# Fitting a nanobody to a helix-turn-helix regulator

A site that mixes exposed hydrophobic side chains with charges of both signs poses a double problem: a binder must cover the greasy surface without burying charges unpaired. Here that site was a largely helical patch on a helix-turn-helix transcriptional regulator from Mammaliicoccus. All structures and binding outcomes were computed, not measured.

Target sequence: MTVVIKSRYLKELMFLKGYNLSTLADEVSISISYMSQIINGKRTPSAMLATKLSKVFGVSVEELFTFKEKEESQHVQH

Starting nanobody: EVQLVESGGGLVQPGGSLTLSCAASGFIFYRTPFAWYRQAPGKKRELVAGITISGRTSYMDSVKGRFTISRDNAKNSVYLQMNSLRAEDTAVYYCAAQDWLHFDGDNYWGQGTLVTVSS

Predicted complex (target, then binder):
């Protein structure tokens, strides 16, 4: 099971709370590089980090993330 | 080439009201979130109110119930209605727009409009 962040929604939530990449990374105690990868959908956050992000924005994990099954349309790899 | 121009600031007595306007150009307006920030002398700039493309709003605690952010797509404008003004609301007010091109959380900024609340 793959968890994919809703990048556009997260970006709007950041805007409403006055976070930028640097200040959000600091809030949840991760590197700016790691935060950038999560925001752009290039990396899946840990369960602990997903929970921290949900708490920062006052939303559920289900609201921030889409659960995707690994199907042929999603699972195009070597 | 985007531009944000604030207007409507001025001198007002405590308990009074002002409406700030922000004219936006060069944006795809209905696809752009906007916010109002303020900065008082000697203080850090702070987020006052924000509005998303879907019309969802947020406010800092000290202005809830007194300030209202709104947008008008026909006029490409964002507004801040400020009621029950207090001396601590004295600041330069800035319009801000989300920067979709630089996905690191930076904003576009206007030059600001001064609001002075003085008895």

Every substitution was made in the nanobody, and each variant was compared with its template, the best design up to that point.

## Variant 1

The substitutions were I to P at position 53 in CDR2 and W to L at position 100 in CDR3. The I53 backbone had hydrogen-bonded to target E12, while W100 had grazed target K11. Swapping in the pair was predicted to give a stronger binder, which became the template.

Both new residues made only light contact. Binder R56 gained a hydrogen bond to target Y9, while binder Q98 and D99 lost contacts with target K11. The benefit may have come from the loops resettling.

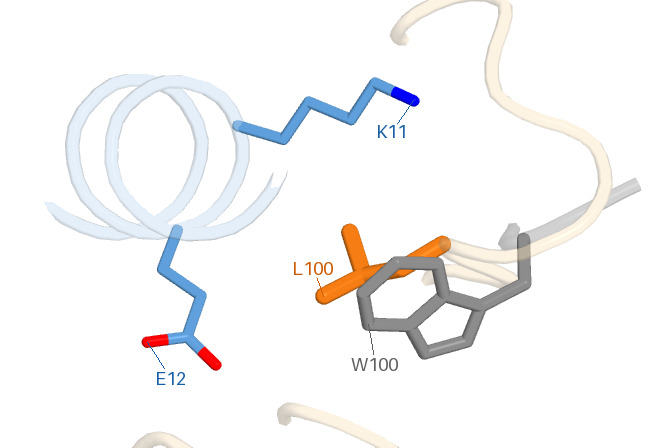
W to L at position 100 beside target K11 and E12, with the old side chain gray, the new one orange and target residues blue. Dashes in these pictures mark polar contacts in a single prediction; a bond that most other predictions lack is treated as absent in the text.

## Variant 2

Next came R to L at position 56, T to I at 57 and H to P at 102. Only R56 had made steady contact, hydrogen-bonding to target Y9 and lying against Y9 and L16. The variant was modelled as better able to bind and was carried forward.

L56 kept the packing, I57 brushed target L16, and P102 made no lasting contact. Binder T52 and S54 gained hydrogen bonds to target E12, suggesting a better-seated CDR2.

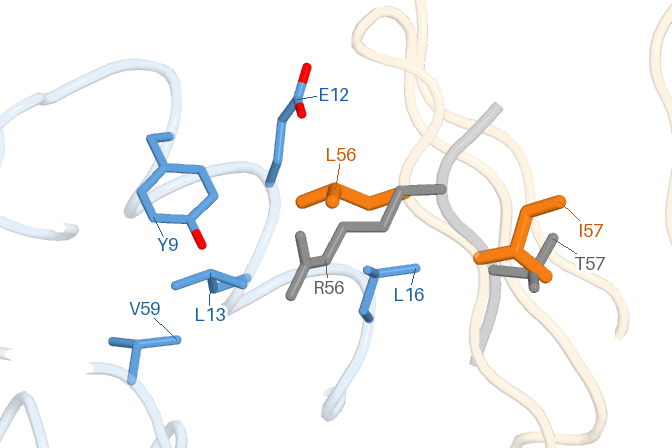
R to L at position 56 and T to I at 57, near target Y9, E12 and L16.

## Variant 3

This variant combined A to L at position 35, T to R at 52 and D to A at 104. A35 had rested on target F15, T52 had hydrogen-bonded to target E12, and D104 had skimmed target L21. Compared with the template, predicted binding was far looser.

No reliable complex emerged, so crowding by the larger leucine and arginine remained conjecture.

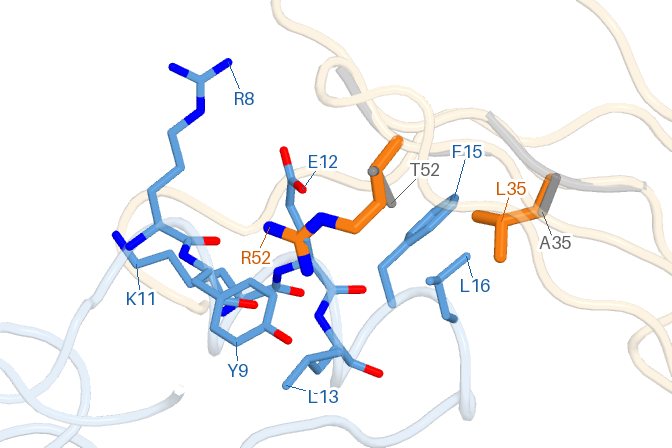
T to R at position 52 and A to L at 35, overlaid on the template's pose near target E12, F15 and L16.

## Variant 4

The substitutions were F to M at position 34 and L to Y at both 56 and 100. F34 had grazed target F15, L56 had covered target Y9 and L16, and L100 had engaged target K11. According to the prediction, the variant bound far worse than the template.

It could not be placed with confidence. Possibly a tyrosine ring did not fit where leucine had.

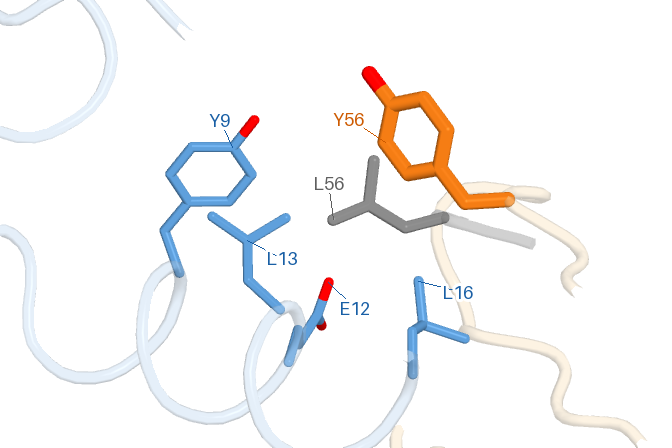
L to Y at position 56, near target Y9, L13 and L16.

## Variant 5

Here S went to K at position 58, F to V at 103 and N to W at 107. S58 had hydrogen-bonded to the target's L16 backbone, F103 had spanned target K11, M14, L21 and I39, and N107 had scarcely reached target F15. The takeaway was that predicted binding improved, making this the template.

K58 preserved the hydrogen bond, V103 kept target L21 and I39, and W107 settled against target F15. The binder's L101 backbone also bonded to target K11. Burying more of F15 plausibly helped, though no substitution was tested alone.

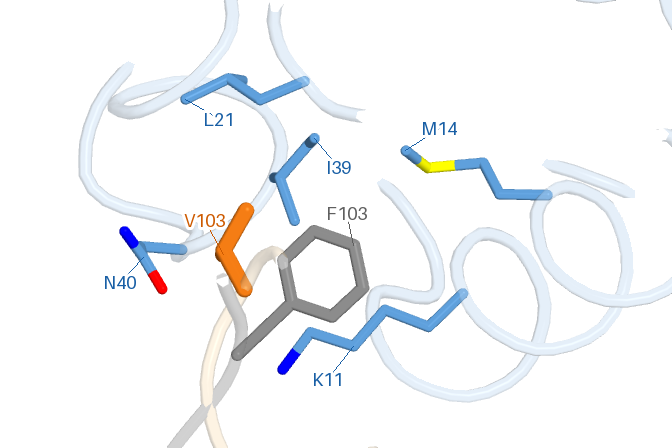
F to V at position 103, among target K11, M14, L21 and I39.

## Variant 6

T to S at position 32 accompanied D to G at 104. T32 had lacked a steady partner, whereas D104 had lain against target N20 and L21 and hydrogen-bonded to the L21 backbone. Had the pair been adopted, the target would have been held much more weakly, by the prediction.

Neither new residue kept steady contact. Losing the aspartate's interactions was the likeliest cause, and glycine may also have loosened CDR3.

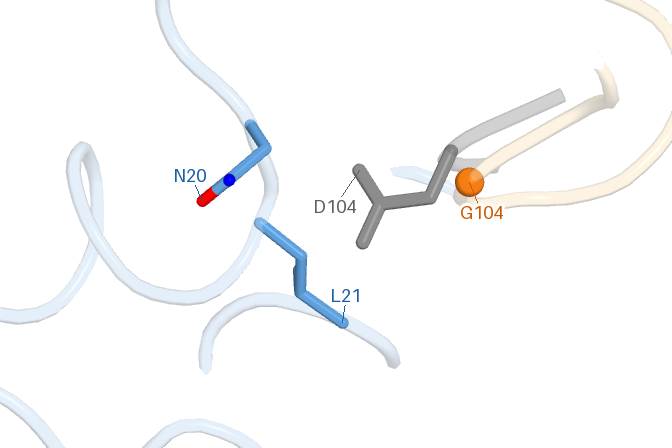
D to G at position 104, beside target N20 and L21.

## Variant 7

This variant carried R to S at position 31, A to S at 35 and G to R at 50. R31 had pressed against the like-charged target R8, A35 had met target F15, and G50 had skimmed target L16. Swapping these in left a weaker predicted binder.

R50 hydrogen-bonded to the backbone of target F15 and L16, but both serines made only faint contact. Lost packing, or the cost of accommodating arginine, may have outweighed the new bonds.

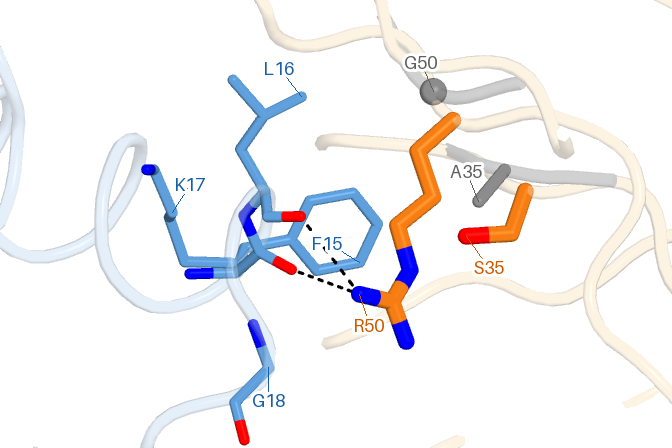
G to R at position 50 and A to S at 35, near target F15 and L16.

## Variant 8

The substitutions were P to G at position 33, L to T at 101 and W to Y at 107. P33 and W107 had packed against target F15, and the L101 backbone had bonded to target K11. The variant was expected to be less able to bind.

T101 and Y107 kept those roles, but G33 hardly reached F15, and binder L100 lost its hydrogen bond to K11. Thinner cover over F15 may have contributed.

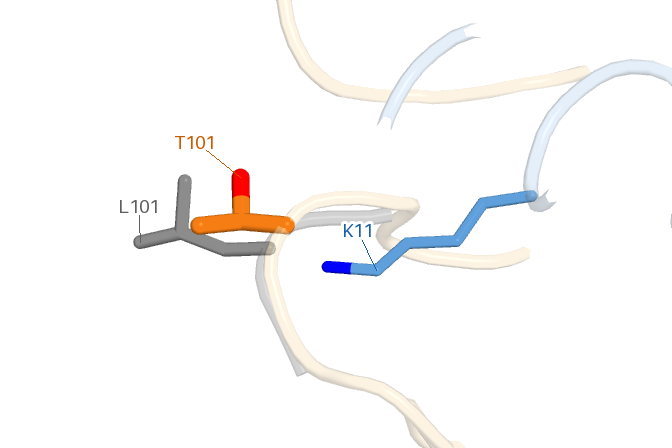
L to T at position 101, beside target K11.

## Variant 9

G to A at position 50 came with T to V at 52 and P to S at 102. T52 had hydrogen-bonded to target E12, while G50 and P102 had grazed target L16 and K11, respectively. Relative to the template, modelled binding was much looser.

A50 touched only lightly, S102 made no steady contact, and binder L101 lost its bond to K11. V52 still packed against the target, but valine mimics threonine's shape without its hydroxyl, so it may have left the E12 carboxylate covered and short of a partner.

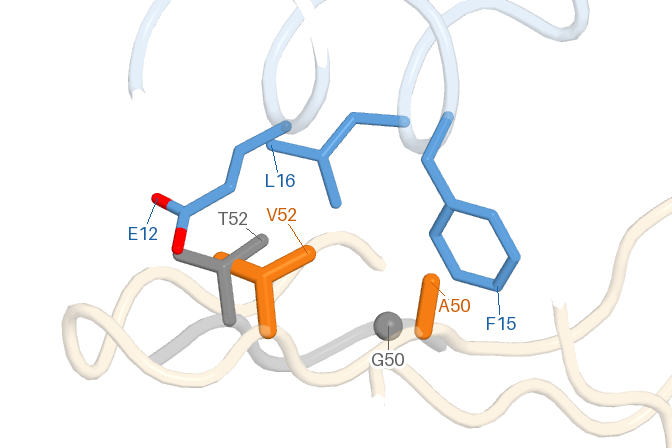
T to V at position 52 and G to A at 50, near target E12, F15 and L16.

## Variant 10

This variant paired S to T at position 54 with L to T at 100. S54 had hydrogen-bonded to target E12 through backbone and side chain, and L100 had lain along target K11 and E12. The prediction had it binding worse than the template.

T54 lost the backbone bond, and T100 no longer packed against E12. Threonine branches close to the backbone, which may have suited these positions poorly.

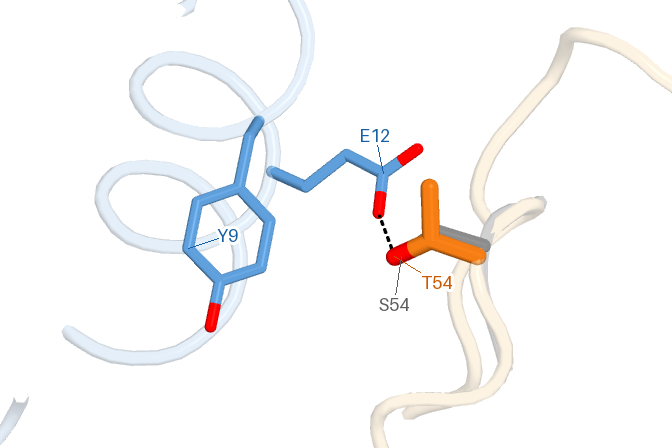
S to T at position 54, near target Y9 and E12.

## Variant 11

The substitutions were G to I at position 50 and V to A at 103. G50 had brushed target L16, and V103 had rested on target L21 and I39. The upshot was that predicted binding deteriorated sharply.

Without a trustworthy structure, crowding at 50 and lost hydrophobic contact at 103 were only possibilities.

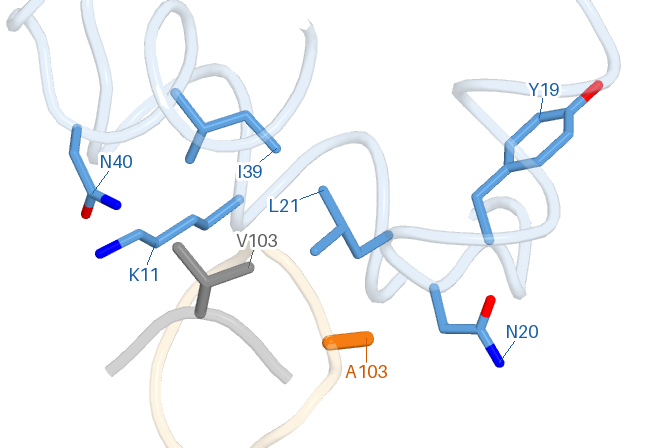
V to A at position 103, overlaid on the template's pose near target L21 and I39.

## Variant 12

Here A went to I at position 35, T to R at 52 and Q to M at 98. A35 and Q98 had bordered target F15, while T52 had engaged target E12 and L16. If adopted, the set was expected to hold the target far more weakly.

No dependable arrangement was found. As in variant 3, bulk at 35 accompanied arginine at 52, so their effects could not be separated.

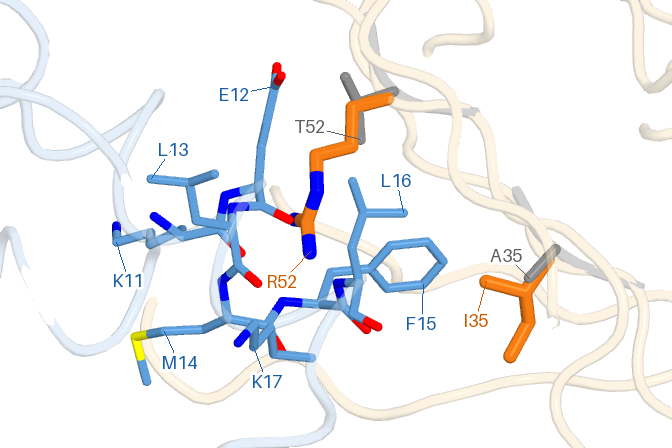
T to R at position 52 and A to I at 35, overlaid on the template's pose near target E12, F15 and L16.

## Variant 13

R to D at position 31 joined P to G at 33 and L to T at 101. The old residues had contacted target R8, F15 and K11, respectively. Swapping in all three was predicted to leave an about equally good binder, and the template stayed.

D31 formed a salt bridge with R8, while G33 nearly lost F15 and binder L100 let go of K11. Variant 8 shared the latter two substitutions and fared worse, so the charge reversal, keeping W107, or both probably made the difference.

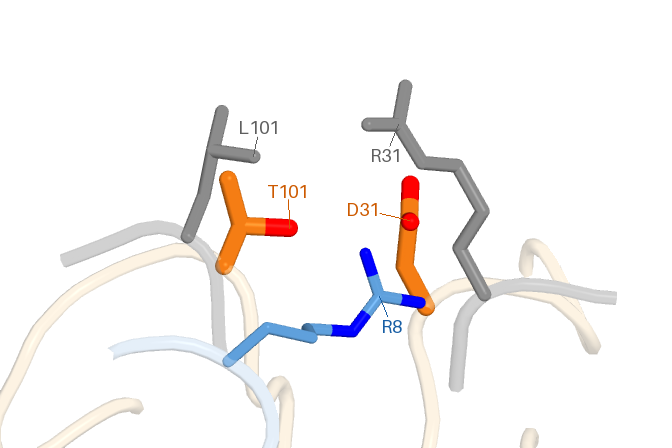
R to D at position 31 and L to T at 101, with target R8.

## Variant 14

R to D at position 31 returned, with S to Y at 54 and P to N at 102. R31 had abutted target R8, S54 had bonded to target E12, and P102 had skimmed target K11. The variant was computed to be much less able to bind.

The salt bridge formed again, and Y54 spread over target R8, Y9 and E12 without serine's side-chain bond. N102 made no steady contact, and binder L101 and V103 lost their hold, suggesting that proline had helped to shape CDR3.

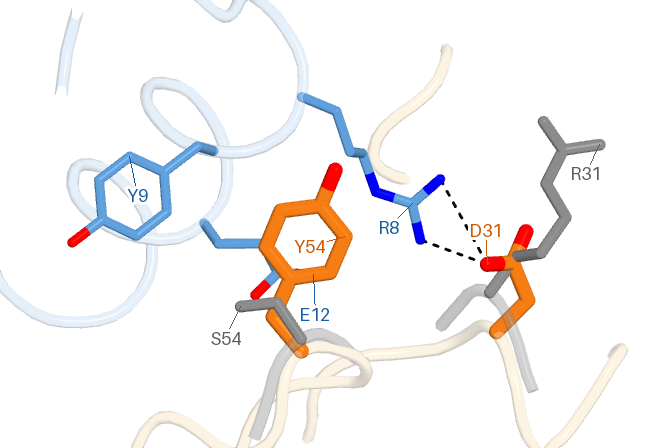
S to Y at position 54 and R to D at 31, near target R8, Y9 and E12.

## Variant 15

This variant combined G to A at position 50, S to G at 54 and L to F at 100. G50 had grazed target L16, while S54 and L100 had hydrogen-bonded to target E12 and K11, respectively. Against the template, it produced far looser predicted binding.

A50 added little, G54 kept only the backbone bond, and F100 had no steady contact. Binder L101 also released K11. Weaker attachment of both CDR2 and CDR3 was the likely explanation.

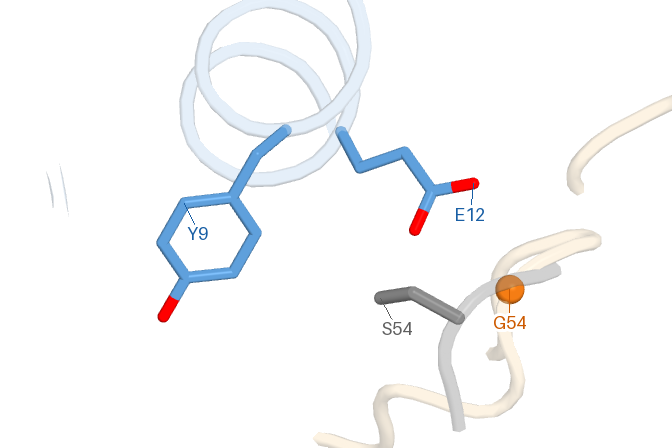
S to G at position 54, near target Y9 and E12.

## Variant 16

The substitutions were G to I at position 50, P to S at 53 and D to R at 104. G50 had brushed target L16, P53 had leaned on target E12, and D104 had held target N20 and L21. According to the prediction, the variant bound much worse than the template.

Its placement was too uncertain to read contacts, though arginine would be a poor stand-in for aspartate as a hydrogen-bond acceptor.

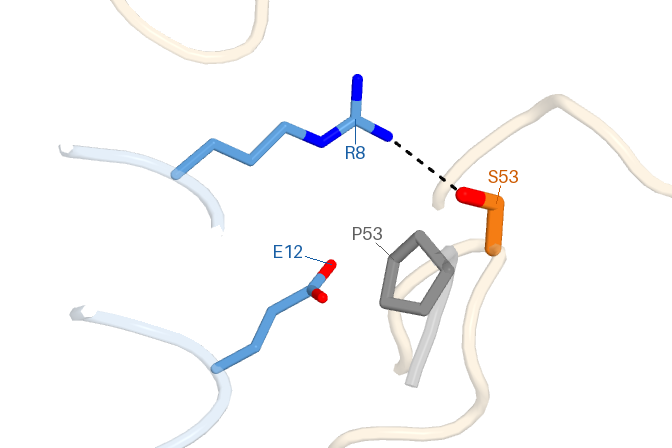
P to S at position 53, near target R8 and E12.

## Variant 17

Within CDR2, T went to H at position 52, P to N at 53 and L to K at 56. T52 and P53 had contacted target E12, and L56 had covered target Y9, L13 and L16. The takeaway was a steep fall in predicted binding.

No convincing complex formed. Disturbing the bonds to E12 or putting a charge on the hydrophobic patch could have been responsible.

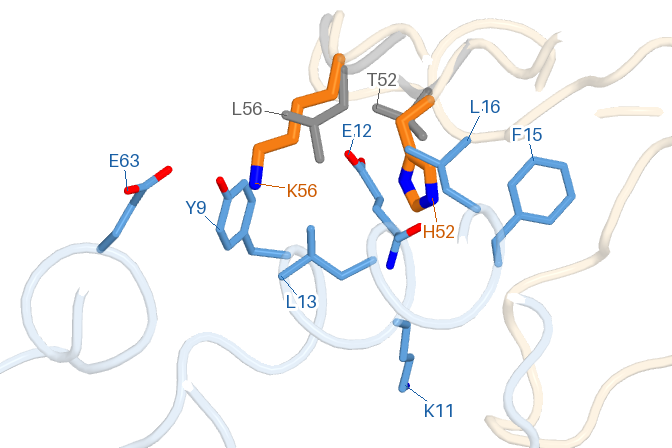
T to H at position 52 and L to K at 56, overlaid on the template's pose near target Y9, E12 and L16.

## What this target wants from a binder

The best design was variant 5, which also carried the substitutions of variants 1 and 2. It was predicted to bind far better than the start, with moderate confidence in its modelled interface.

Final nanobody: EVQLVESGGGLVQPGGSLTLSCAASGFIFYRTPFAWYRQAPGKKRELVAGITPSGLIKYMDSVKGRFTISRDNAKNSVYLQMNSLRAEDTAVYYCAAQDLLPVDGDWYWGQGTLVTVSS

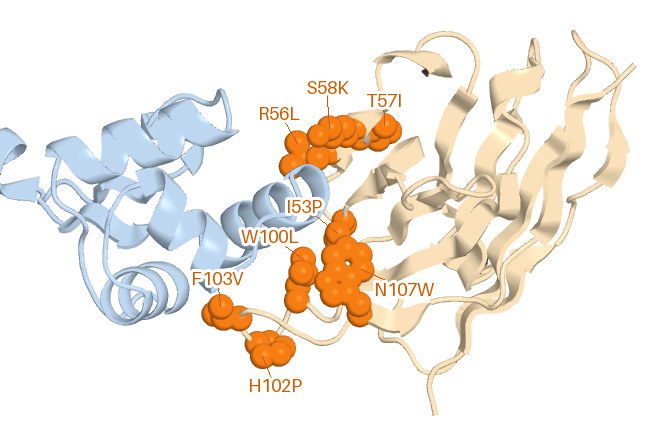
The final complex, with the target pale blue, the binder pale orange and side chains that differ from the start as orange spheres.

The predictions favored surrounding target F15 with binder P33, a small A35, Q98 and an aromatic W107. They favored aliphatic side chains nearby: L56 on target Y9, L13 and L16, L100 along target K11 and E12, and V103 on target L21 and I39. The preferred polar partners were small hydroxyl-bearing residues at 52 and 54 for target E12, the CDR3 backbone at 100 and 101 for target K11, and K58 and D104 for the target's backbone at L16 and L21.

The predictions disfavored variants that replaced binder G50 or P102, enlarged 35 or 52, put aromatic rings at 100, or removed the hydrogen-bonding side chains at 52, 54 or 104. Because substitutions always came in groups, each single-position preference remained an inference.